Scientist: The target is a DUF3768 domain-containing protein from Phyllobacteriaceae: MLDENLVKIRQLNDDLRIRRLGGTIVITAGIAGLGASAVTKTIAAIAAFDAFTPENDPNGEHDCAVMTVDGVKIIWKIDYYDLKRQFLSPDASDRNVTSRVMTVMRADEY

The starting nanobody, numbered sequentially along its chain, is: EVQLVESGGGLVQPGGSLRLSCAASGFTLRPIDIIGWVRRAPGKGEELVARISLAIGETSYADSVKGRFTISADISKNTAYLQMNSLRVEDTAVYYCAKLETRPLLGRIEEIYWGQGTLVTVSS

Backbone model:
Amino acid sequence: MLDENLVKIRQLNDDLRIRRLGGTIVITAGIAGLGASAVTKTIAAIAAFDAFTPENDPNGEHDCAVMTVDGVKIIWKIDYYDLKRQFLSPDASDRNVTSRVMTVMRADEY
Amino acid sequence: EVQLVESGGGLVQPGGSLRLSCAASGFTLRPIDIIGWVRRAPGKGEELVARISLAIGETSYADSVKGRFTISADISKNTAYLQMNSLRVEDTAVYYCAKLETRPLLGRIEEIYWGQGTLVTVSS
């Protein structure tokens, strides 16, 4: 039986990753250094990612993954902050109290 | 309650072996998580002796334990391990397991989850 809060968190994470809605996407210097074309391709590949498994996503949140884009191993990770971005969100399922941020980085920067 | 529970410490003679366990409770270890072992001996500061990045499949060790200690993890058992071989008196310490939380956007020092620790005593 799916937890209602889990379903909301997953949908909010997917909205950010796939549709770029409801949060902020940031890239690290390592990703920016790949060049503008590679960055665009990487963001598109992250949006298309669907290889979630019980092993890599045991909570079902769709909040992070490791993947390879054109031979470069990258990590993307969504964090749930409070609105002031000082602490973790008090309720990751509630967009009114959450600042949702996806960070895209090279795996060797992690 | 979210915690890491260490076990497997004890008294061992020099040259002996111990295997420490770090069981996650209240959360599930993911391949992206970073797990480390830190030790604190009396009169000394903390030393990160080993860490594992499961998603990258990389490990690192302090020079003092290289070749003798091996860190590993079994996600299906929600547990990380530290195999300690060829133990020396100077390895005597309380060993703590830690989960590293990375918040790269904020540039903040990461929260580290500590358990109670497990005492390893190496003595003749």

All structures and binding effects here are computed, not measured.

What does P31Q/I32Y/I56Q do in the binder's CDR1 and CDR2?

Colleague: The starting design, our reference, has no reliable placement on the target, so the old residues have no contacts to report. The variant ranks worse. It also lacks a dependable pose, leaving the cause unclear.

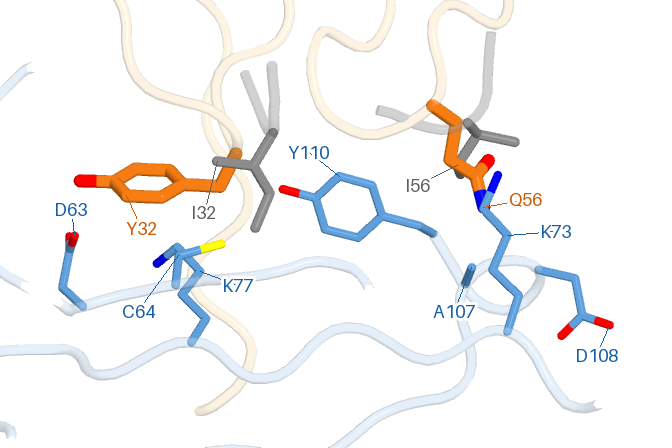
I32Y and I56Q near target C64, K73 and Y110, with old side chains gray, new ones orange and target residues blue. The close-ups each come from a single predicted structure, whose polar contacts are dashed; the description keeps to bonds found in a majority of the models.

Scientist: What about P31L/I34Q/A55D, in the same two loops?

Colleague: Against the unplaced starting design, the predicted effect is negative. No trustworthy binding mode emerges, so contacts cannot explain the result.

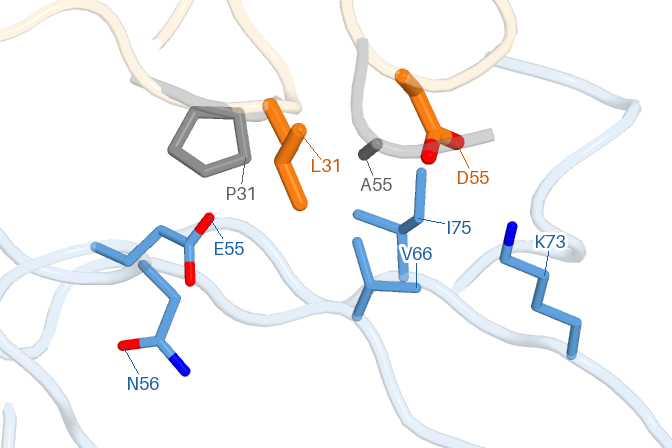
P31L and A55D with target N56, V66 and K73.

Scientist: And R30V/A55L/I56Q, which removes a CDR1 charge and alters two CDR2 neighbours?

Colleague: These old residues have no assigned partners either. Predicted affinity decreases. The placement remains uncertain, and the starting design stays the reference.

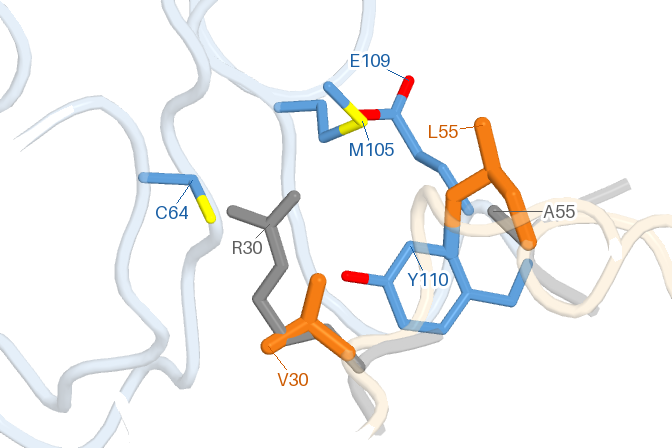
R30V and A55L with target C64, M105 and Y110, the old binder superimposed on the new pose.

Scientist: How does I34V/T102I/R103Y fare? It trims a CDR1 side chain and makes two CDR3 positions more hydrophobic.

Colleague: None of the three starts with defined contacts. The variant ranks better and becomes the reference. A credible pose appears, with binder V34 and I102 against target Y110, and the I102 backbone hydrogen-bonded to target K77. Binder Y103 rests against target D79 and L88. Nonpolar surface around the target's tyrosine and leucine plausibly helps seat the loops, though the three edits share the credit.

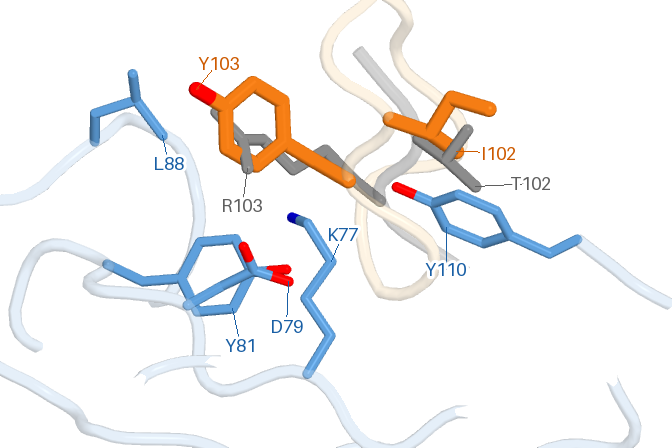
R103Y and T102I with target K77, D79, L88 and Y110.

Scientist: From there, what happens with I32E/I102L/L105V?

Colleague: In CDR1, I32 occupies a hydrophobic patch formed by target C64, V66, I75 and Y110. In CDR3, I102 meets target K77 and Y110, and L105 meets target Y81 and R85. The modelled interface deteriorates sharply, and the pose is no longer reliable. Burying glutamate in that patch would probably be costly, although the two reshaped CDR3 side chains may contribute.

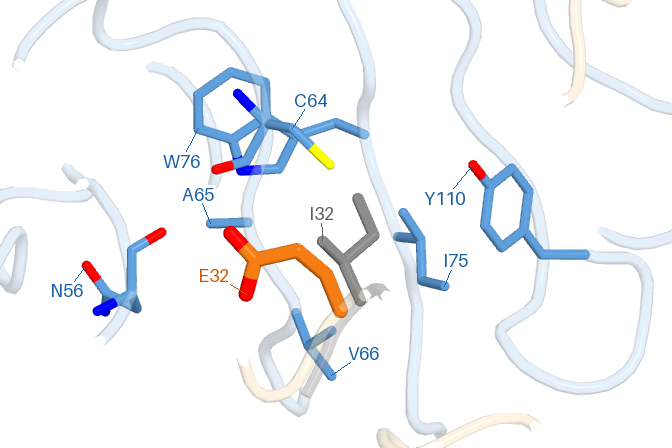
I32E with target C64, V66, I75 and Y110.

Scientist: What does I32L/I56V do?

Colleague: Binder I32 sits in that same patch, while I56 in CDR2 lies against target K73, A107 and D108. The variant ranks worse and loses its defined placement. Both replacements remain hydrophobic, which suggests that branching or reach matters at one or both positions.

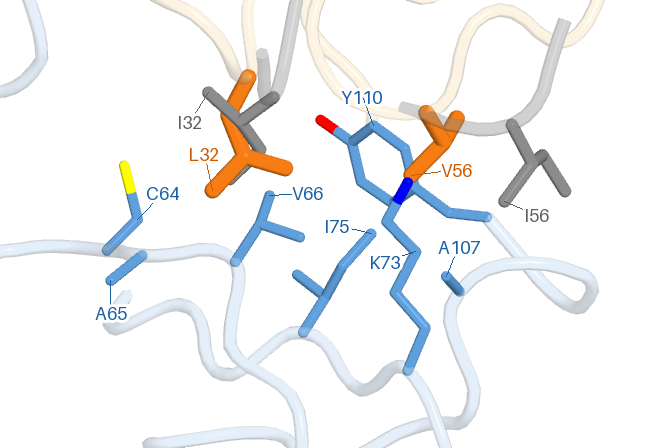
I32L and I56V with target V66, K73, I75 and A107.

Scientist: And A55L/P104G?

Colleague: Binder A55 touches target V66 and hydrogen-bonds through its backbone to target K73. In CDR3, P104 contacts target T103. The pair is predicted to destabilize the complex greatly, and no convincing pose remains. Leucine may be too bulky where the CDR2 backbone approaches the target, while glycine removes the proline ring and could loosen CDR3.

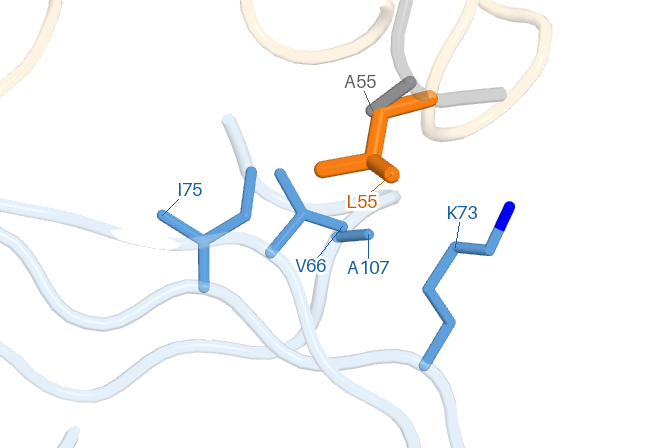
A55L with target V66, K73 and I75, the variant superimposed on the earlier design's pose.

Scientist: What comes of R30V/R51E/I56H?

Colleague: Binder R30 lies along target N56 and P58, R51 in CDR2 hydrogen-bonds to the backbone of target Y110, and I56 contacts target K73, A107 and D108. Predicted affinity decreases steeply. The binder cannot be placed with confidence. Losing two arginines and adding a glutamate may be unfavorable near the target's acidic residues, but the histidine's effect cannot be separated out.

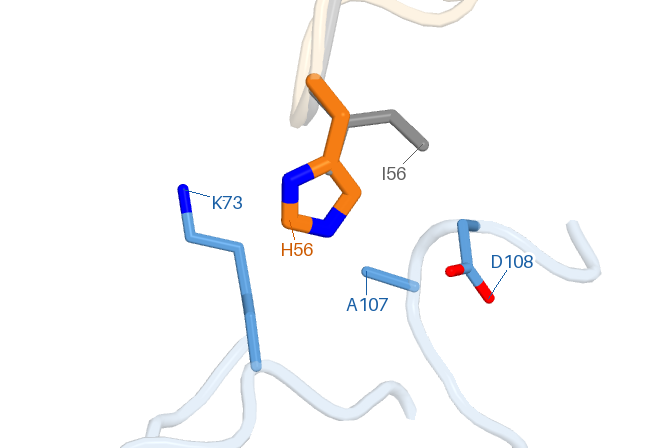
I56H with target K73, A107 and D108, the variant overlaid on the earlier design's pose.

Scientist: How about E58L/E111V, replacing a glutamate each in CDR2 and CDR3?

Colleague: Binder E58 only grazes target D108, and binder E111 has no lasting partner. The modelled interface improves greatly, making this the reference. L58 now rests against target D108, while V111 still makes no consistent contact. Elsewhere, binder R30 gains a hydrogen bond to the backbone of target N56. Binder S53 settles against target Y110 and bonds to its backbone, although binder I32 loses touch with that tyrosine. Removing a negative charge beside the target's aspartate may relieve repulsion and let CDR2 settle, but neither edit is tested alone.

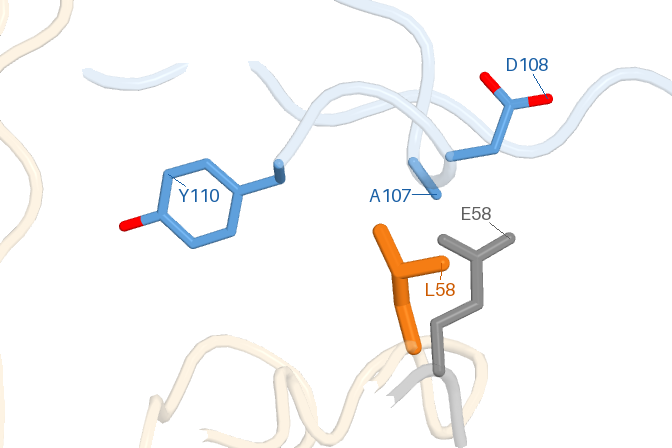
E58L with target A107, D108 and Y110.

Scientist: With those carried forward, what does R30E/I102W/L106S do?

Colleague: Binder R30 has its new bond and its contacts with target N56 and P58. I102 engages target K77 and Y110, and L106 in CDR3 leans on target Y81 and Q86. The variant ranks far worse, with no dependable pose. Charge reversal near target E55, crowding by tryptophan and the loss of leucine's surface are all possible causes.

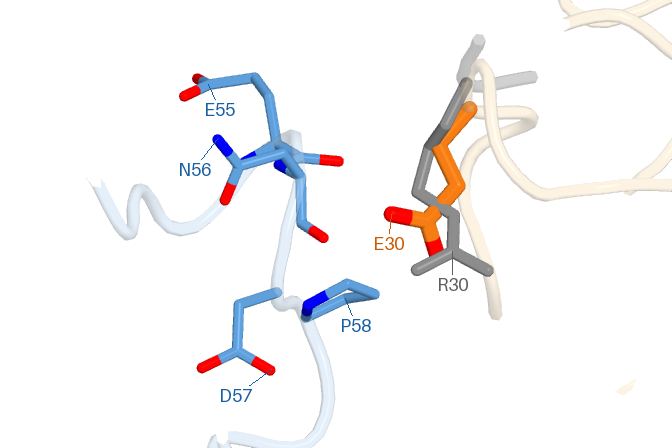
R30E with target E55, N56, D57 and P58.

Scientist: And I56L/Y103P/L105P?

Colleague: In the reference, binder I56 touches target A107 and D108, Y103 touches target D79 and L88, and L105 touches target Y81, R85 and V101. The predicted effect is strongly negative, and the placement becomes uncertain. Prolines on both sides of binder P104 remove two substantial side chains and probably force CDR3 into another shape.

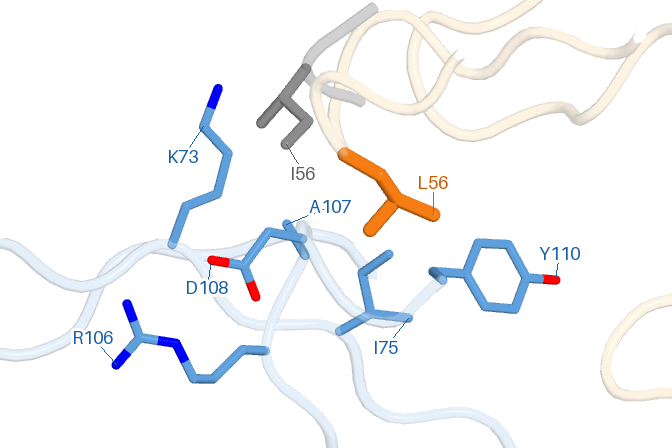
I56L with target K73, A107 and D108, the variant placed on the earlier design's pose.

Scientist: What about L105P/L106G, confined to CDR3?

Colleague: Together these leucines cover target Y81, R85, Q86 and V101. Predicted affinity decreases markedly. No reliable binding mode survives, which suggests that this stretch needs its side-chain bulk, its backbone shape or both. Proline restricts a backbone and glycine frees it, so each changes more than the contact surface.

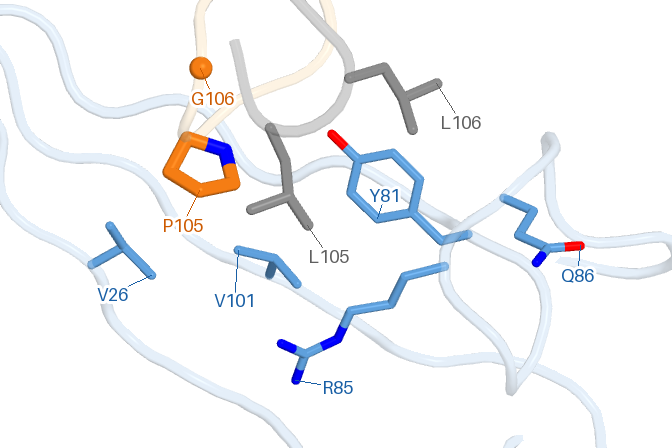
L105P and L106G with target Y81, R85, Q86 and V101.

Scientist: How does L58E/Y103F/V111P compare?

Colleague: Binder L58 contacts target D108, Y103 contacts target D79 and L88, and V111 has no regular partner. This ranks far worse, though it keeps a pose. F103 retains the tyrosine's partners and adds target Y81. Binder I32 reaches target Y110, and binder R108 bonds to the backbone of target Q86. However, E58 scarcely reaches target D108, binder S53 loses both its contact and its bond with target Y110, and binder P31 leaves target V66. The S53 interactions thus come and go with leucine at 58, consistent with glutamate unsettling CDR2, although the other edits may also cost something.

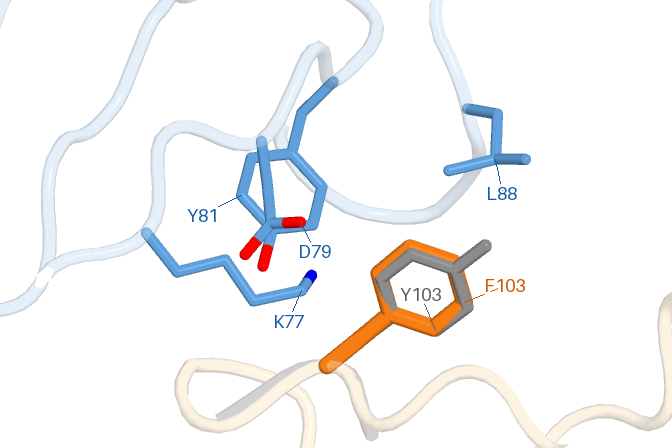
Y103F with target K77, D79, Y81 and L88.

Scientist: What happens with L58Y/L106H?

Colleague: Binder L58 sits against target D108, and L106 against target Y81 and Q86. The modelled interface deteriorates substantially. Y58 only brushes target D108 and Y110, while H106 keeps target Y81 and hydrogen-bonds to the backbone of target R85. Binder I56 gains target K73, but P31 loses target V66 and S53 loses its bond to target Y110. Tyrosine may fit this CDR2 position less well than leucine, and the new histidine bond evidently does not offset the losses.

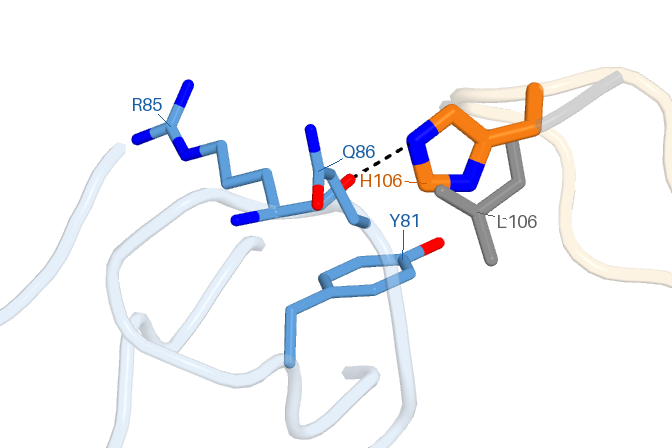
L106H with target Y81, R85 and Q86.

Scientist: And P31Y/Y103R?

Colleague: P31 in CDR1 touches target V66, and Y103 in CDR3 lies on target D79 and L88. These edits are predicted to destabilize the complex severely, leaving the pose unresolved. Proline may help shape CDR1 for the hydrophobic patch, and tyrosine may suit the target's leucine better than arginine does. Their shares are unknown.

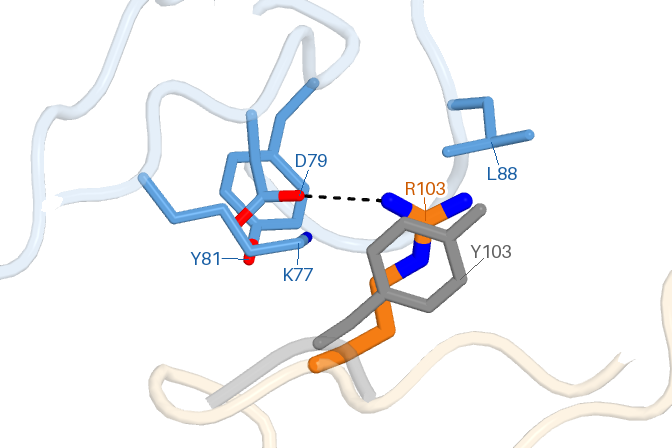
Y103R with target K77, D79, Y81 and L88.

Scientist: What does L29F/L105F give?

Colleague: L29 in CDR1 has no persistent contact, whereas L105 in CDR3 meets target Y81, R85 and V101. Predicted affinity increases, and this becomes the reference. F105 keeps those partners and also reaches target V26, while F29 remains without a stable partner. Binder I32 regains target Y110, Y103 adds target Y81, and R108 bonds to the backbone of target Q86, which binder L106 no longer touches. The larger ring at 105 probably fills the space between the target's valines and tyrosine more fully, though an indirect effect of F29 is possible.

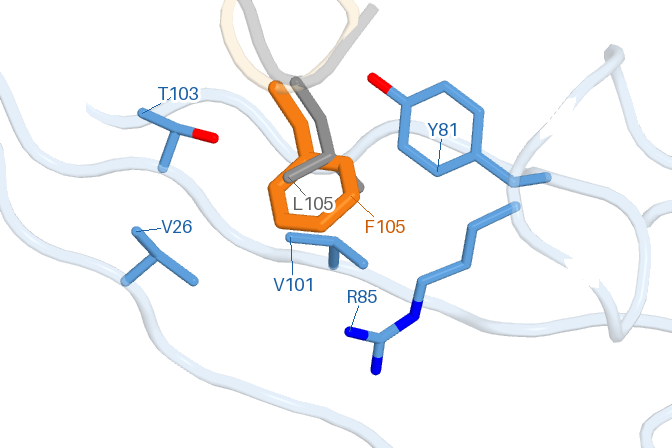
L105F with target V26, Y81, R85 and V101.

Scientist: How does R30N/I32F fare in CDR1?

Colleague: Binder R30 lies along target N56 and P58 and bonds to the N56 backbone, while I32 contacts target C64, V66, I75 and Y110. The predicted effect is negative and large. N30 only skims target E55 and P58. F32 meets target N56, C64, A65 and V66, but no longer I75 or Y110, and binder P31 and A55 both lose target V66. Asparagine seems too short to replace arginine, and the phenyl ring may displace its neighbours from the patch.

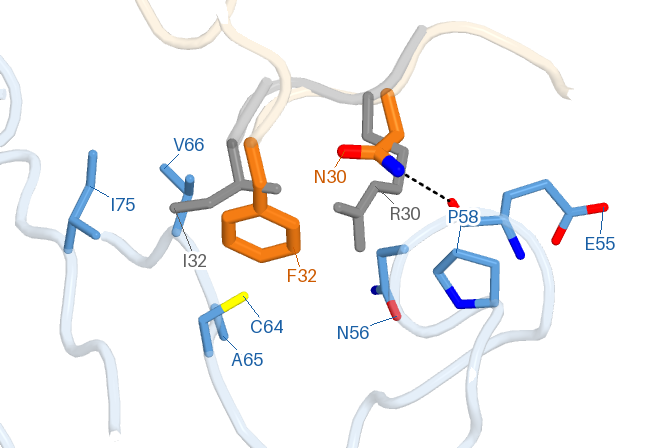
I32F and R30N with target N56, P58, C64, V66 and I75.

Scientist: What about R51T/S53D in CDR2?

Colleague: In this reference, binder R51 makes only glancing contact with target Y110, while S53 sits against it and bonds to its backbone. The variant ranks far worse and has no trustworthy placement. Removing a positive charge and adding a negative one probably clashes with the target's acidic C-terminal end, echoing the glutamate at binder position 58.

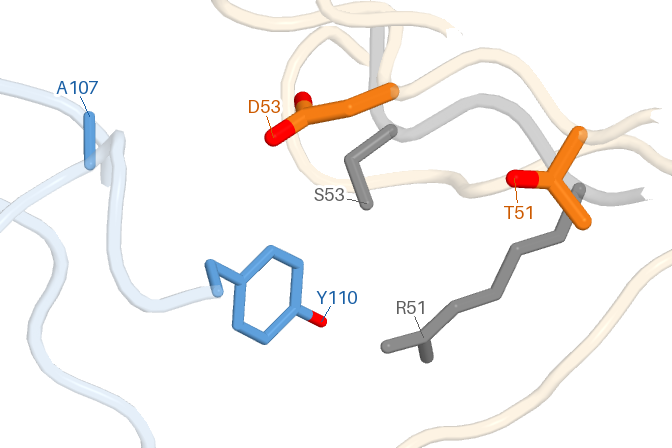
S53D and R51T with target A107 and Y110.

Scientist: And Y103R/F105L/R108D in CDR3?

Colleague: Binder Y103 contacts target D79, Y81 and L88, F105 contacts target V26, Y81, R85 and V101, and R108 bonds to the backbone of target Q86. Predicted affinity decreases. R103 keeps the same partners, so arginine can be accommodated there. L105 loses target V26 and R85, however, and binder D108 gives up the hydrogen bond and merely grazes target Y81. Binder I32 also loses target Y110. These losses plausibly account for the decline without singling out one edit.

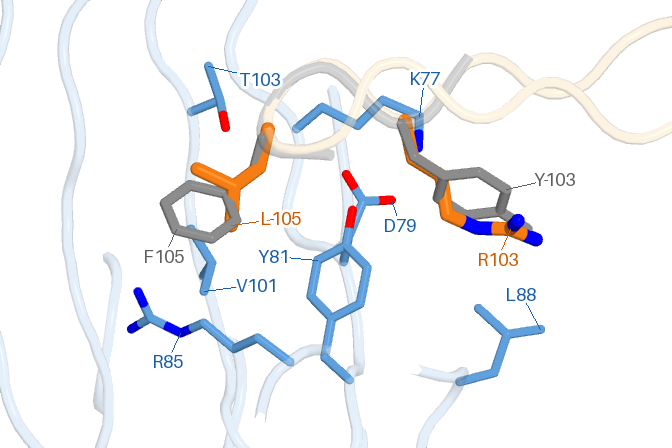
F105L and Y103R with target D79, Y81, R85, L88 and V101.

Scientist: Which design is best overall?

Colleague: It is the reference carrying L29F/I34V/E58L/T102I/R103Y/L105F/E111V. It ranks far better than the start, and its interface is predicted with moderate confidence. Its sequence is: EVQLVESGGGLVQPGGSLRLSCAASGFTFRPIDVIGWVRRAPGKGEELVARISLAIGLTSYADSVKGRFTISADISKNTAYLQMNSLRVEDTAVYYCAKLEIYPFLGRIEVIYWGQGTLVTVSS

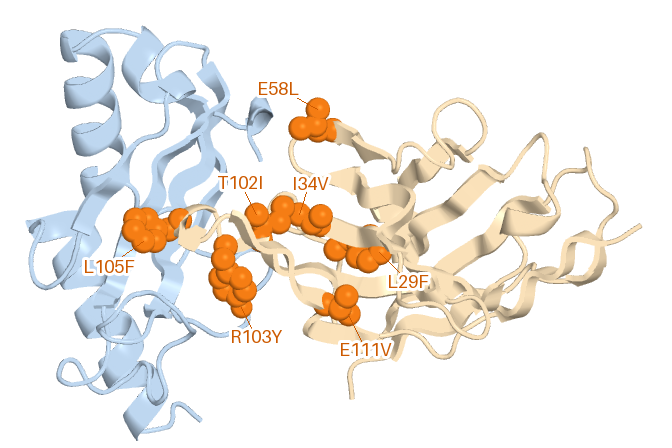
The whole final complex, with the target pale blue, the binder pale orange and side chains that differ from the start as orange spheres.

Scientist: So what does this target want from a binder?

Colleague: The predictions favor hydrophobic side chains of well-matched size, supported by hydrogen bonds that involve backbone atoms. Target Y110 draws all three loops together through binder I32, V34, S53 and I102, with the small, neutral serine bonding to its backbone. In CDR1, they favor a long arginine at 30 for target N56 and P58, then proline and isoleucine at 31 and 32 for the patch around target V66. In CDR2, they favor a small A55 and aliphatic I56 and L58 beside target D108.

In CDR3, binder E101 forms a salt bridge with target K77 despite lying near target D79, and P104 contacts target T103 and M105. The preferred design surrounds target Y81 with aromatic residues at 103 and 105 and leucine at 106, while binder R108 bonds to the backbone of target Q86.

The predictions disfavor acidic residues at binder positions 30, 32, 51, 53 and 58, extra bulk at 32, 55, 58 and 102, and new prolines or glycines in CDR3. Because every variant combines edits, each of these single-position preferences is an inference.